Student: Which surface of the target, maleate cis-trans isomerase from Rhizobium giardinii, does this minibinder cover? Here are the sequences.

Target: MQAMIQAARPGVSCTTPLTAAIAALDQFEARRIAVLTPYTDQVNQFIASSLEAGGTKVTSFASFKILENELMAKLTPKAIMEAALAMDLHGADALFISCTALRAVDVVEEIERKLGKPVVTAVQALYWHSLRLAGYSRPISGFGKLLAR

Starting binder: MARIEKKDDNIYLIKDDGKVIMKFSPDGELILKKEATIEEFFKFMKENQDAIDSKFFNMRVVIEF

A model of the two together, with the target as the first chain:
Amino acid sequence: MQAMIQAARPGVSCTTPLTAAIAALDQFEARRIAVLTPYTDQVNQFIASSLEAGGTKVTSFASFKILENELMAKLTPKAIMEAALAMDLHGADALFISCTALRAVDVVEEIERKLGKPVVTAVQALYWHSLRLAGYSRPISGFGKLLAR
Amino acid sequence: MARIEKKDDNIYLIKDDGKVIMKFSPDGELILKKEATIEEFFKFMKENQDAIDSKFFNMRVVIEF
Repeated sequence: MQAMIQAARPGVSCTTPLTAAIAALDQFEARRIAVLTPYTDQVNQFIASSLEAGGTKVTSFASFKILENELMAKLTPKAIMEAALAMDLHGADALFISCTALRAVDVVEEIERKLGKPVVTAVQALYWHSLRLAGYSRPISGFGKLLAR
Repeated sequence: MARIEKKDDNIYLIKDDGKVIMKFSPDGELILKKEATIEEFFKFMKENQDAIDSKFFNMRVVIEF
């Protein structure tokens, strides 16, 4: 993680999906996490390494293992929810879902409700972190526990 | 009042006085100014969801104060 070599210029802050995800998991004090992605092994190794460098331990990892971006875009919120609910989260503080589609945000509350644990999606974290960096701290319902805080 | 305008593969949110308060570029950079409201931010993201999804993994949000 080398995003901070040139620290903030006056009047500028920045974030990325993985930077935001790490900050979001820290908000929940999540030390041990389960991870769900649509990607292949090389991308998944990068994601796992980045999350662990950010202070978490990845306790389980599941993937749809999709090579083609067009097929990734066809992942439905239902498919994501079913995969998340099938995971074993024993010993995990939270579930991280690295998904390229913004549509996963629509089901994050239902997943949290059924799992009984916080769920962070990369899209939700990006929204949350962008809003915080812009100075917005108002709770927003409908997008999971992170934005409702 | 703000409007969405598409030009040269960039997507802009522009206030009535001509000030650009959000810009999404084809390389995946999103510029967000503090003048944008939460409601404007969410509408911009939702209305341009397909373009944003196509670049999400490489996306970078830059907040300008």

Tutor: The binder's helix lies against the target's Leu102, Asp106 and Tyr127. The loop after it reaches Pro17 and Phe46 of the target, and its last strand pairs with the target's backbone at Ser13 and Thr15. All structures and effects here come from computation, not measurement.

Student: What does M59L do in that binder loop?

Tutor: It is predicted to boost binding. Methionine only grazes the target's Thr16, Pro17 and Leu126, whereas leucine settles against Pro17, perhaps because its branched end fits the ring better. This variant becomes the parent, the design that subsequent mutations are made on.

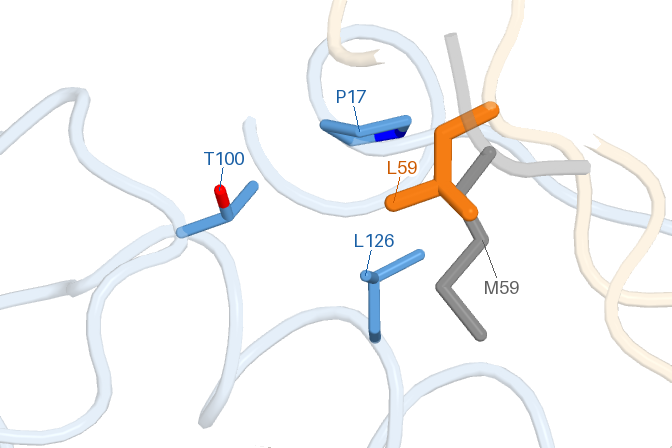
M59L beside the target's Pro17, Thr100 and Leu126, with the old side chain gray, the new one orange and target residues blue. Throughout, dashed lines are the polar contacts of just the one model drawn; only those that persist from model to model count as bonds in the text.

Student: And R60D, in the last strand?

Tutor: The predicted effect is negative. Arginine rests on the target's Ile5, while aspartate merely brushes Met1, Thr15 and Thr16. A short, charged side chain probably offers too little nonpolar surface here.

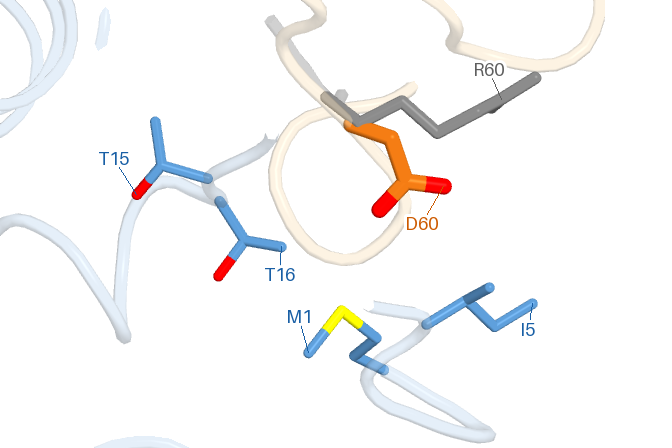
R60D with the target's Met1, Ile5, Thr15 and Thr16.

Student: How about K46E/V61T?

Tutor: The pair is predicted to be neutral, so the parent stays. The binder's helix trades lysine's contact with target Leu102 for a glutamate salt bridge to Arg103. In the strand, threonine, shaped much like valine, keeps the backbone hydrogen bond to target Thr15 and the contact with Leu126.

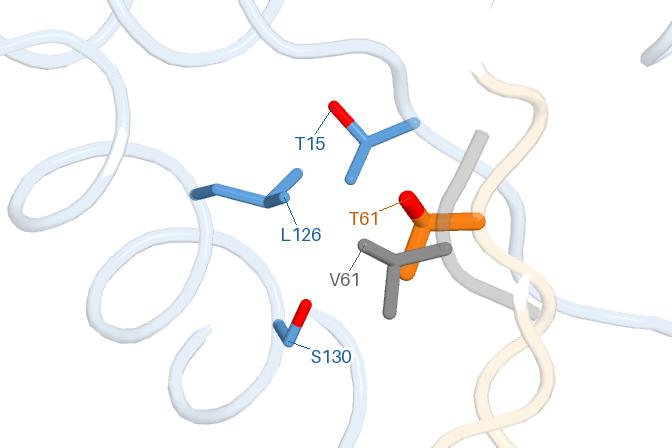
V61T with the target's Thr15, Leu126 and Ser130.

Student: What happens with D53Q/R60L?

Tutor: This is predicted to be beneficial, and it becomes the parent. Aspartate in the binder's helix hydrogen-bonds to target Thr100; the longer glutamine also bonds to Tyr39 and the backbone of Thr100 and Ala101. Leu60 extends arginine's contact with target Ile5 to Met1 and Cys14. Either mutation could be responsible.

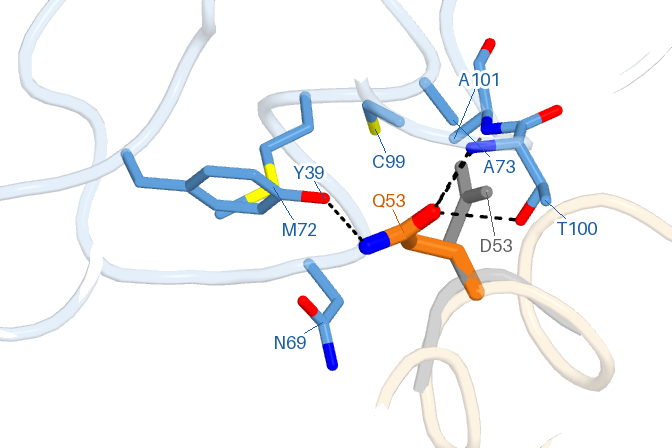
D53Q with the target's Tyr39, Asn69, Met72 and Cys99 to Ala101.

Student: What about I52F/F57I?

Tutor: Together they are predicted to diminish binding. Ile52 in the binder's helix hardly reaches target Thr100, and phenylalanine finds no lasting partner. In the loop, Ile57 meets the same target residues as Phe57: Val43, Phe46 and Ile47. It may cover them less fully, but these contacts do not explain the result.

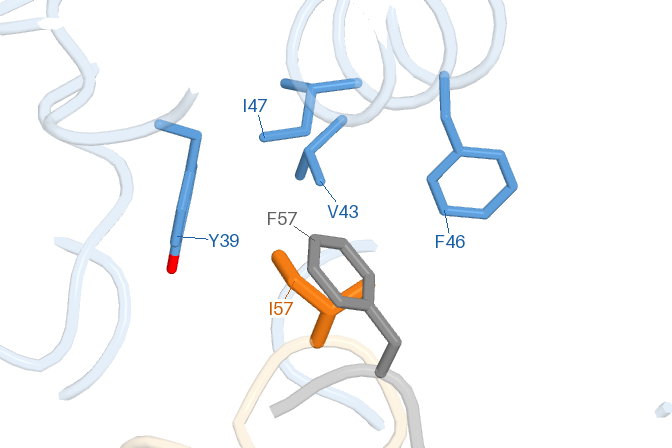
F57I with the target's Tyr39, Val43, Phe46 and Ile47.

Student: And I38P/I63V?

Tutor: The predicted effect is positive, making this the parent. Proline, which suits the start of a helix, keeps isoleucine's contacts with target Tyr127, Ile140 and Phe143, but loses Leu147 and a hydrogen bond. Val63 stays paired with target Ser13 while giving up Cys14 and Leu133. Meanwhile, binder Leu32 and Phe42 gain Tyr127, and Phe42 gains Leu147, so the smaller residues may let their neighbours sit closer.

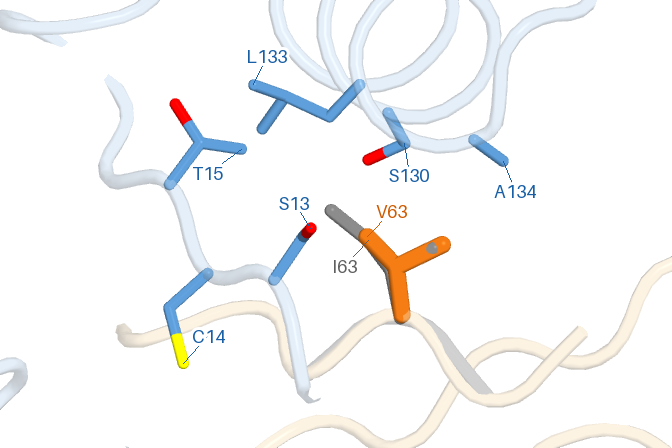
I63V with the target's Ser13, Cys14, Ser130 and Leu133.

Student: How does F42L/M45F fare, within the helix?

Tutor: It is predicted to be deleterious. Binder Phe42 spans the target's Val105, Val123, Gln124, Tyr127, Phe143 and Leu147; leucine retains only Tyr127 and Phe143. Position 45 moves from target Val123 to Leu126 and Tyr127. An underfilled hydrophobic pocket is a plausible cause, though the mutations are not separated.

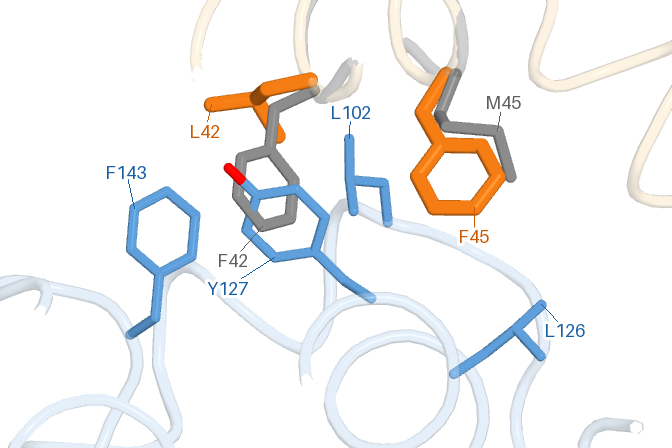
F42L/M45F near the target's Leu102, Leu126, Tyr127 and Phe143, with the old binder laid onto the new pose.

Student: What does T37I/F56R do?

Tutor: It is predicted to diminish binding, and the binder shifts. Arg56 abandons phenylalanine's loop contacts with target Pro17 and Cys99, instead hydrogen-bonding to Asn69 and leaning on Met72. That may be a poor exchange for nonpolar packing. Position 37, before the helix, loses its faint contact with target Tyr127.

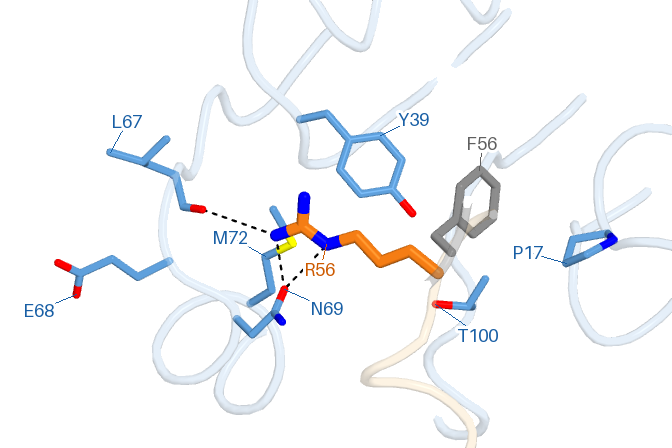
F56R with the target's Pro17, Tyr39, Asn69 and Met72.

Student: And F42N/V62L?

Tutor: The predicted effect is strongly negative. Asn42 keeps only Tyr127 and Phe143 of the target pocket, and a small polar amide probably suits those nonpolar walls badly. In the strand, Leu62 reaches target Ile5 and Val12, where valine made only glancing contacts, but the pair still falls well behind.

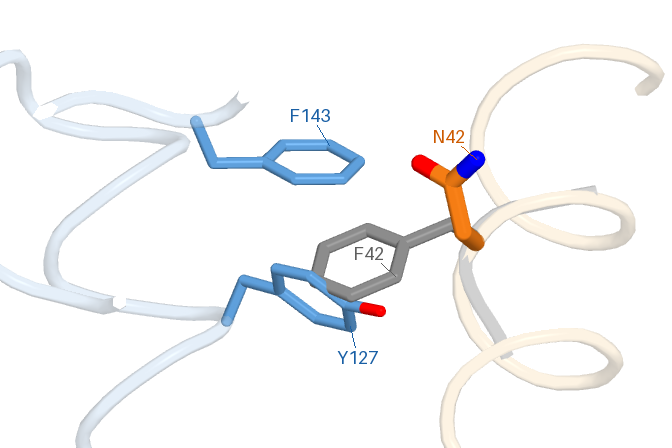
F42N with the target's Tyr127 and Phe143, the old binder laid onto the new pose.

Student: What about F41L/Q53L, both in the helix?

Tutor: These are predicted to be deleterious. Leu41 keeps phenylalanine's contact with target Tyr127 but exchanges Val123 for Leu131. Gln53, which in this parent rests on target Asn69 and Met72, gives way to a leucine that just skims Leu102. Either change could matter.

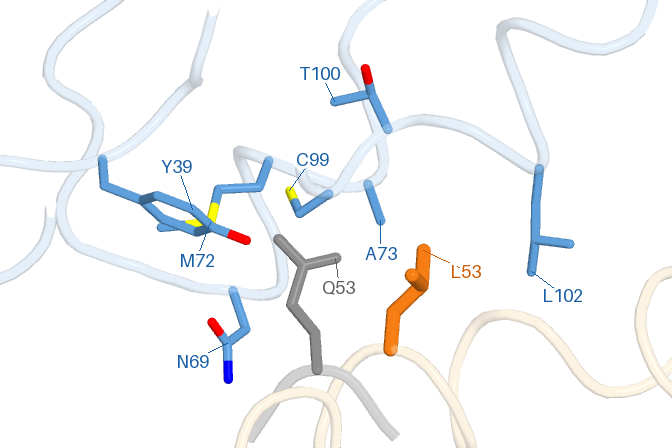
Q53L with the target's Asn69, Met72 and Leu102.

Student: How does F42E/F56L compare?

Tutor: It is predicted to diminish binding sharply, and the binder repositions. Leu56 preserves the contacts with target Pro17 and Cys99 and adds Val123. Glu42 holds only target Tyr127 and Phe143, which makes a charge at the hydrophobic pocket the likelier problem.

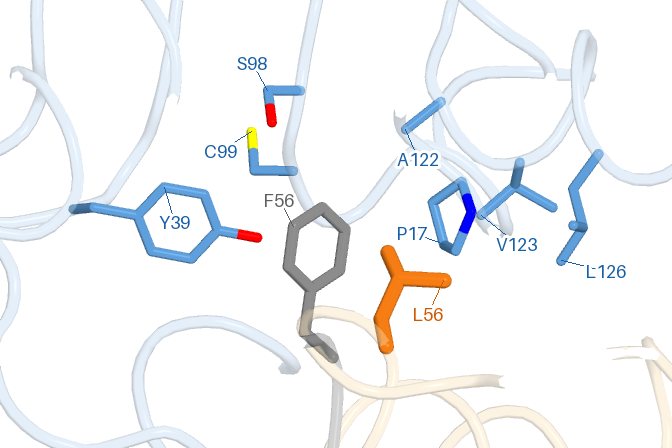
F56L with the target's Pro17, Cys99 and Val123.

Student: And T37W/L60W?

Tutor: The predicted effect is negative. Like threonine, Trp37 stays at the fringe, brushing target Tyr127, Tyr136 and Arg138. Trp60 reaches target Met1 and Ile5 but loses leucine's contact with Cys14. The extra bulk apparently buys little.

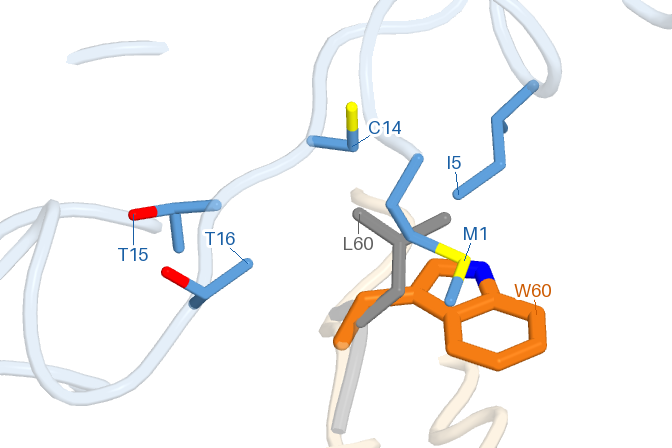
L60W with the target's Met1, Ile5 and Cys14.

Student: What comes of L59V/V61I?

Tutor: A strongly deleterious effect is predicted, with a shifted pose. The shorter Val59 loses leucine's firm contact with target Pro17. Ile61 keeps valine's contacts with target Thr15 and Leu126 and adds Ser130. Lost reach in the loop or crowding at the strand could contribute.

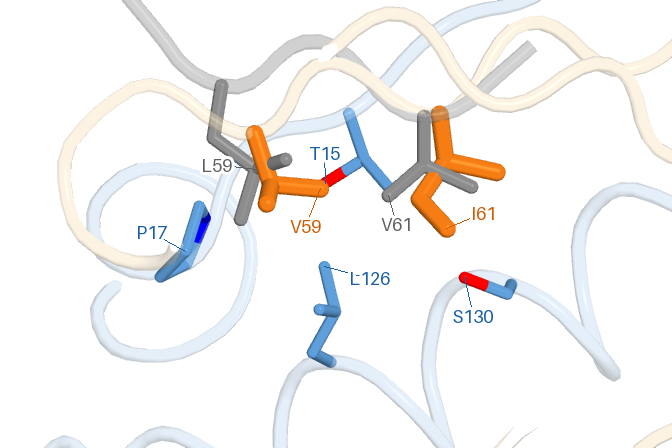
L59V/V61I with the target's Thr15, Pro17, Leu126 and Ser130.

Student: What about Q53S/F65I?

Tutor: The pair is predicted to diminish binding greatly. Ser53 hydrogen-bonds to the backbone of target Thr100 but gives up Asn69 and Met72. At the binder's tail, Phe65 covers target Leu131, Ala134 and Tyr136, whereas isoleucine scarcely reaches Ala134. Both replacements may be too short.

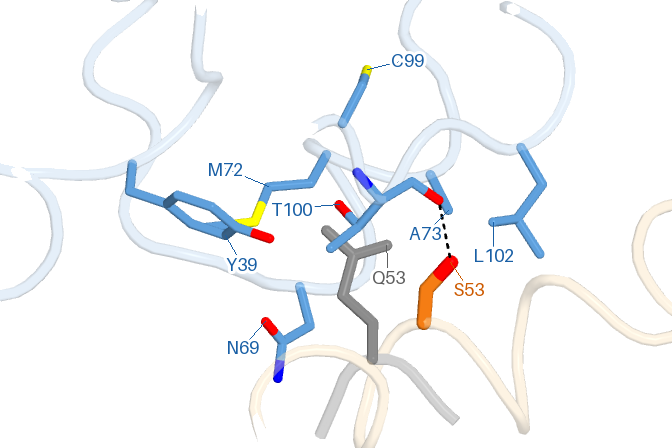
Q53S with the target's Asn69, Met72 and Thr100.

Student: And V61L/F65I?

Tutor: This is predicted to be deleterious. Leu61 keeps the backbone bond to target Thr15 and the Leu126 contact, adding Ser130, but Ile65 has no stable partner. Both variants containing F65I fall behind, suggesting that the ring matters, although neither isolates it.

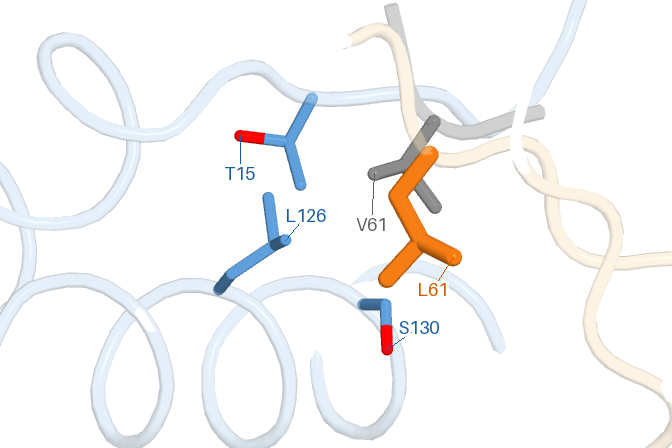
V61L with the target's Thr15, Leu126 and Ser130.

Student: How about A36W/D50N?

Tutor: Their predicted effect is strongly negative. Ala36, before the helix, only grazes target Tyr127; tryptophan presses on Ser130 and Leu131. Binder Leu32 and Phe41 lose contact with target Tyr127 and Val123, respectively, so the ring may wedge the surfaces apart. Asn50 also loses aspartate's faint contacts with target Glu70 and Ala73.

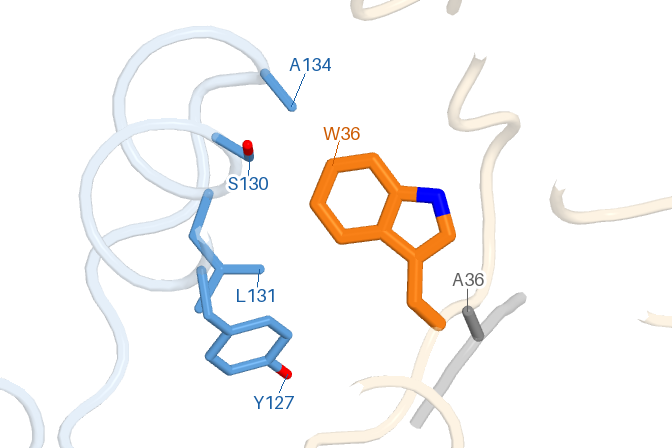
A36W with the target's Tyr127, Ser130, Leu131 and Ala134.

Student: What does L59A do alone?

Tutor: It is predicted to diminish binding substantially. Alanine still touches target Pro17, but a methyl group presumably fills much less of the space than leucine does. Binder Phe65 also slips off target Leu131.

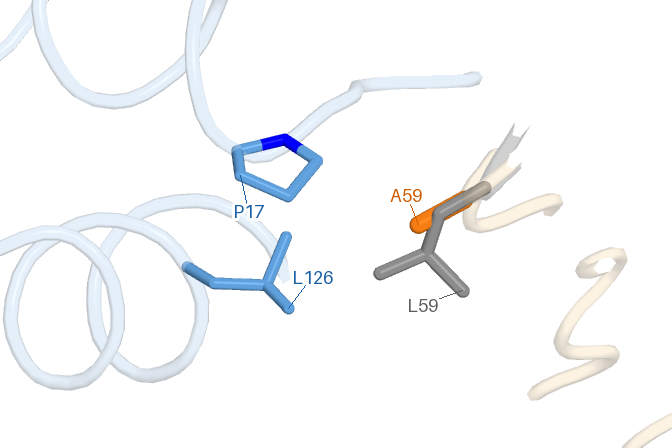
L59A with the target's Pro17 and Leu126.

Student: And E39F, early in the helix?

Tutor: The predicted effect is negative. Glutamate lies against target Phe143, while phenylalanine makes no consistent contact, and binder Leu32 and Phe41 lose target Tyr127 and Val123. Having an aromatic neighbour evidently does not guarantee that a new ring will pack.

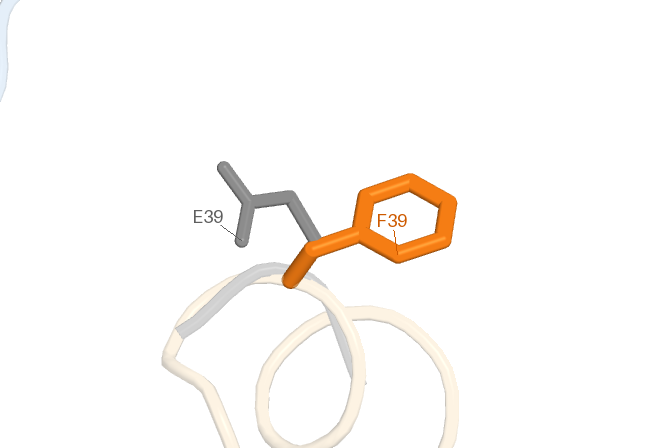
E39F, with the old binder laid onto the new pose and no target residue close enough to draw.

Student: What about Q49E/L59Y?

Tutor: This is predicted to be highly deleterious. In the helix, Glu49 keeps glutamine's contact with target Ala73 but swaps Leu102 for Ala101. Tyr59 retains target Pro17 and adds Leu126. The contacts give no clear cause; tyrosine may be too bulky, or the new charge unwelcome.

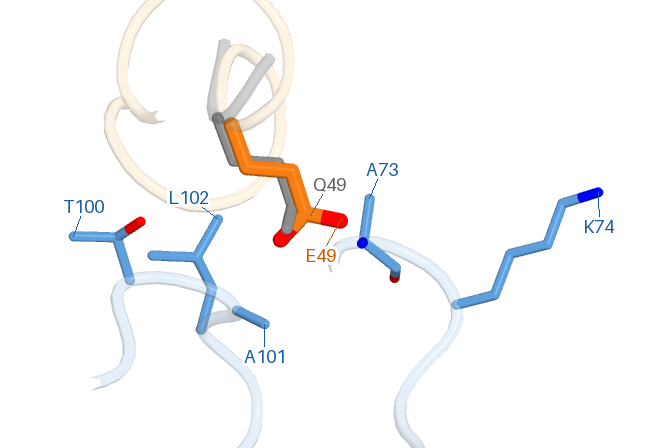
Q49E with the target's Ala73, Ala101 and Leu102.

Student: Which design comes out best overall?

Tutor: The one carrying I38P/D53Q/M59L/R60L/I63V. It is predicted to bind far better than the start, with a confidently modelled interface.

Final binder: MARIEKKDDNIYLIKDDGKVIMKFSPDGELILKKEATPEEFFKFMKENQDAIQSKFFNLLVVVEF

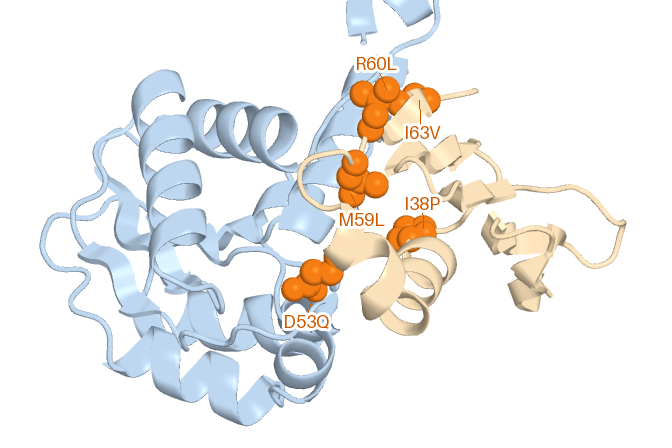
The final complex, with the target pale blue, the binder pale orange and side chains that differ from the start as orange spheres.

Student: So what does this target want from a binder?

Tutor: The predictions favor a helix anchored by binder Phe42 in the hydrophobic pocket around target Val123, Tyr127 and Phe143, flanked by Pro38 and Phe41. Further along, they favor a long polar side chain, Gln53, near target Asn69 and Met72.

In the binder's loop, they favor Phe56 and Leu59 against target Pro17, and Phe57 against Val43 and Phe46. The strand does best paired with target Ser13 and Thr15, with leucine at 60, compact residues at 61 and 63, and Phe65 covering target Leu131 and Tyr136.

They disfavor shrinking binder Leu59, putting aspartate at 60 and adding a ring at 39, each seen alone. On the less certain evidence of paired mutations, they also disfavor smaller or polar residues at 42, losing the ring at 65, and tryptophan at 36, 37 or 60.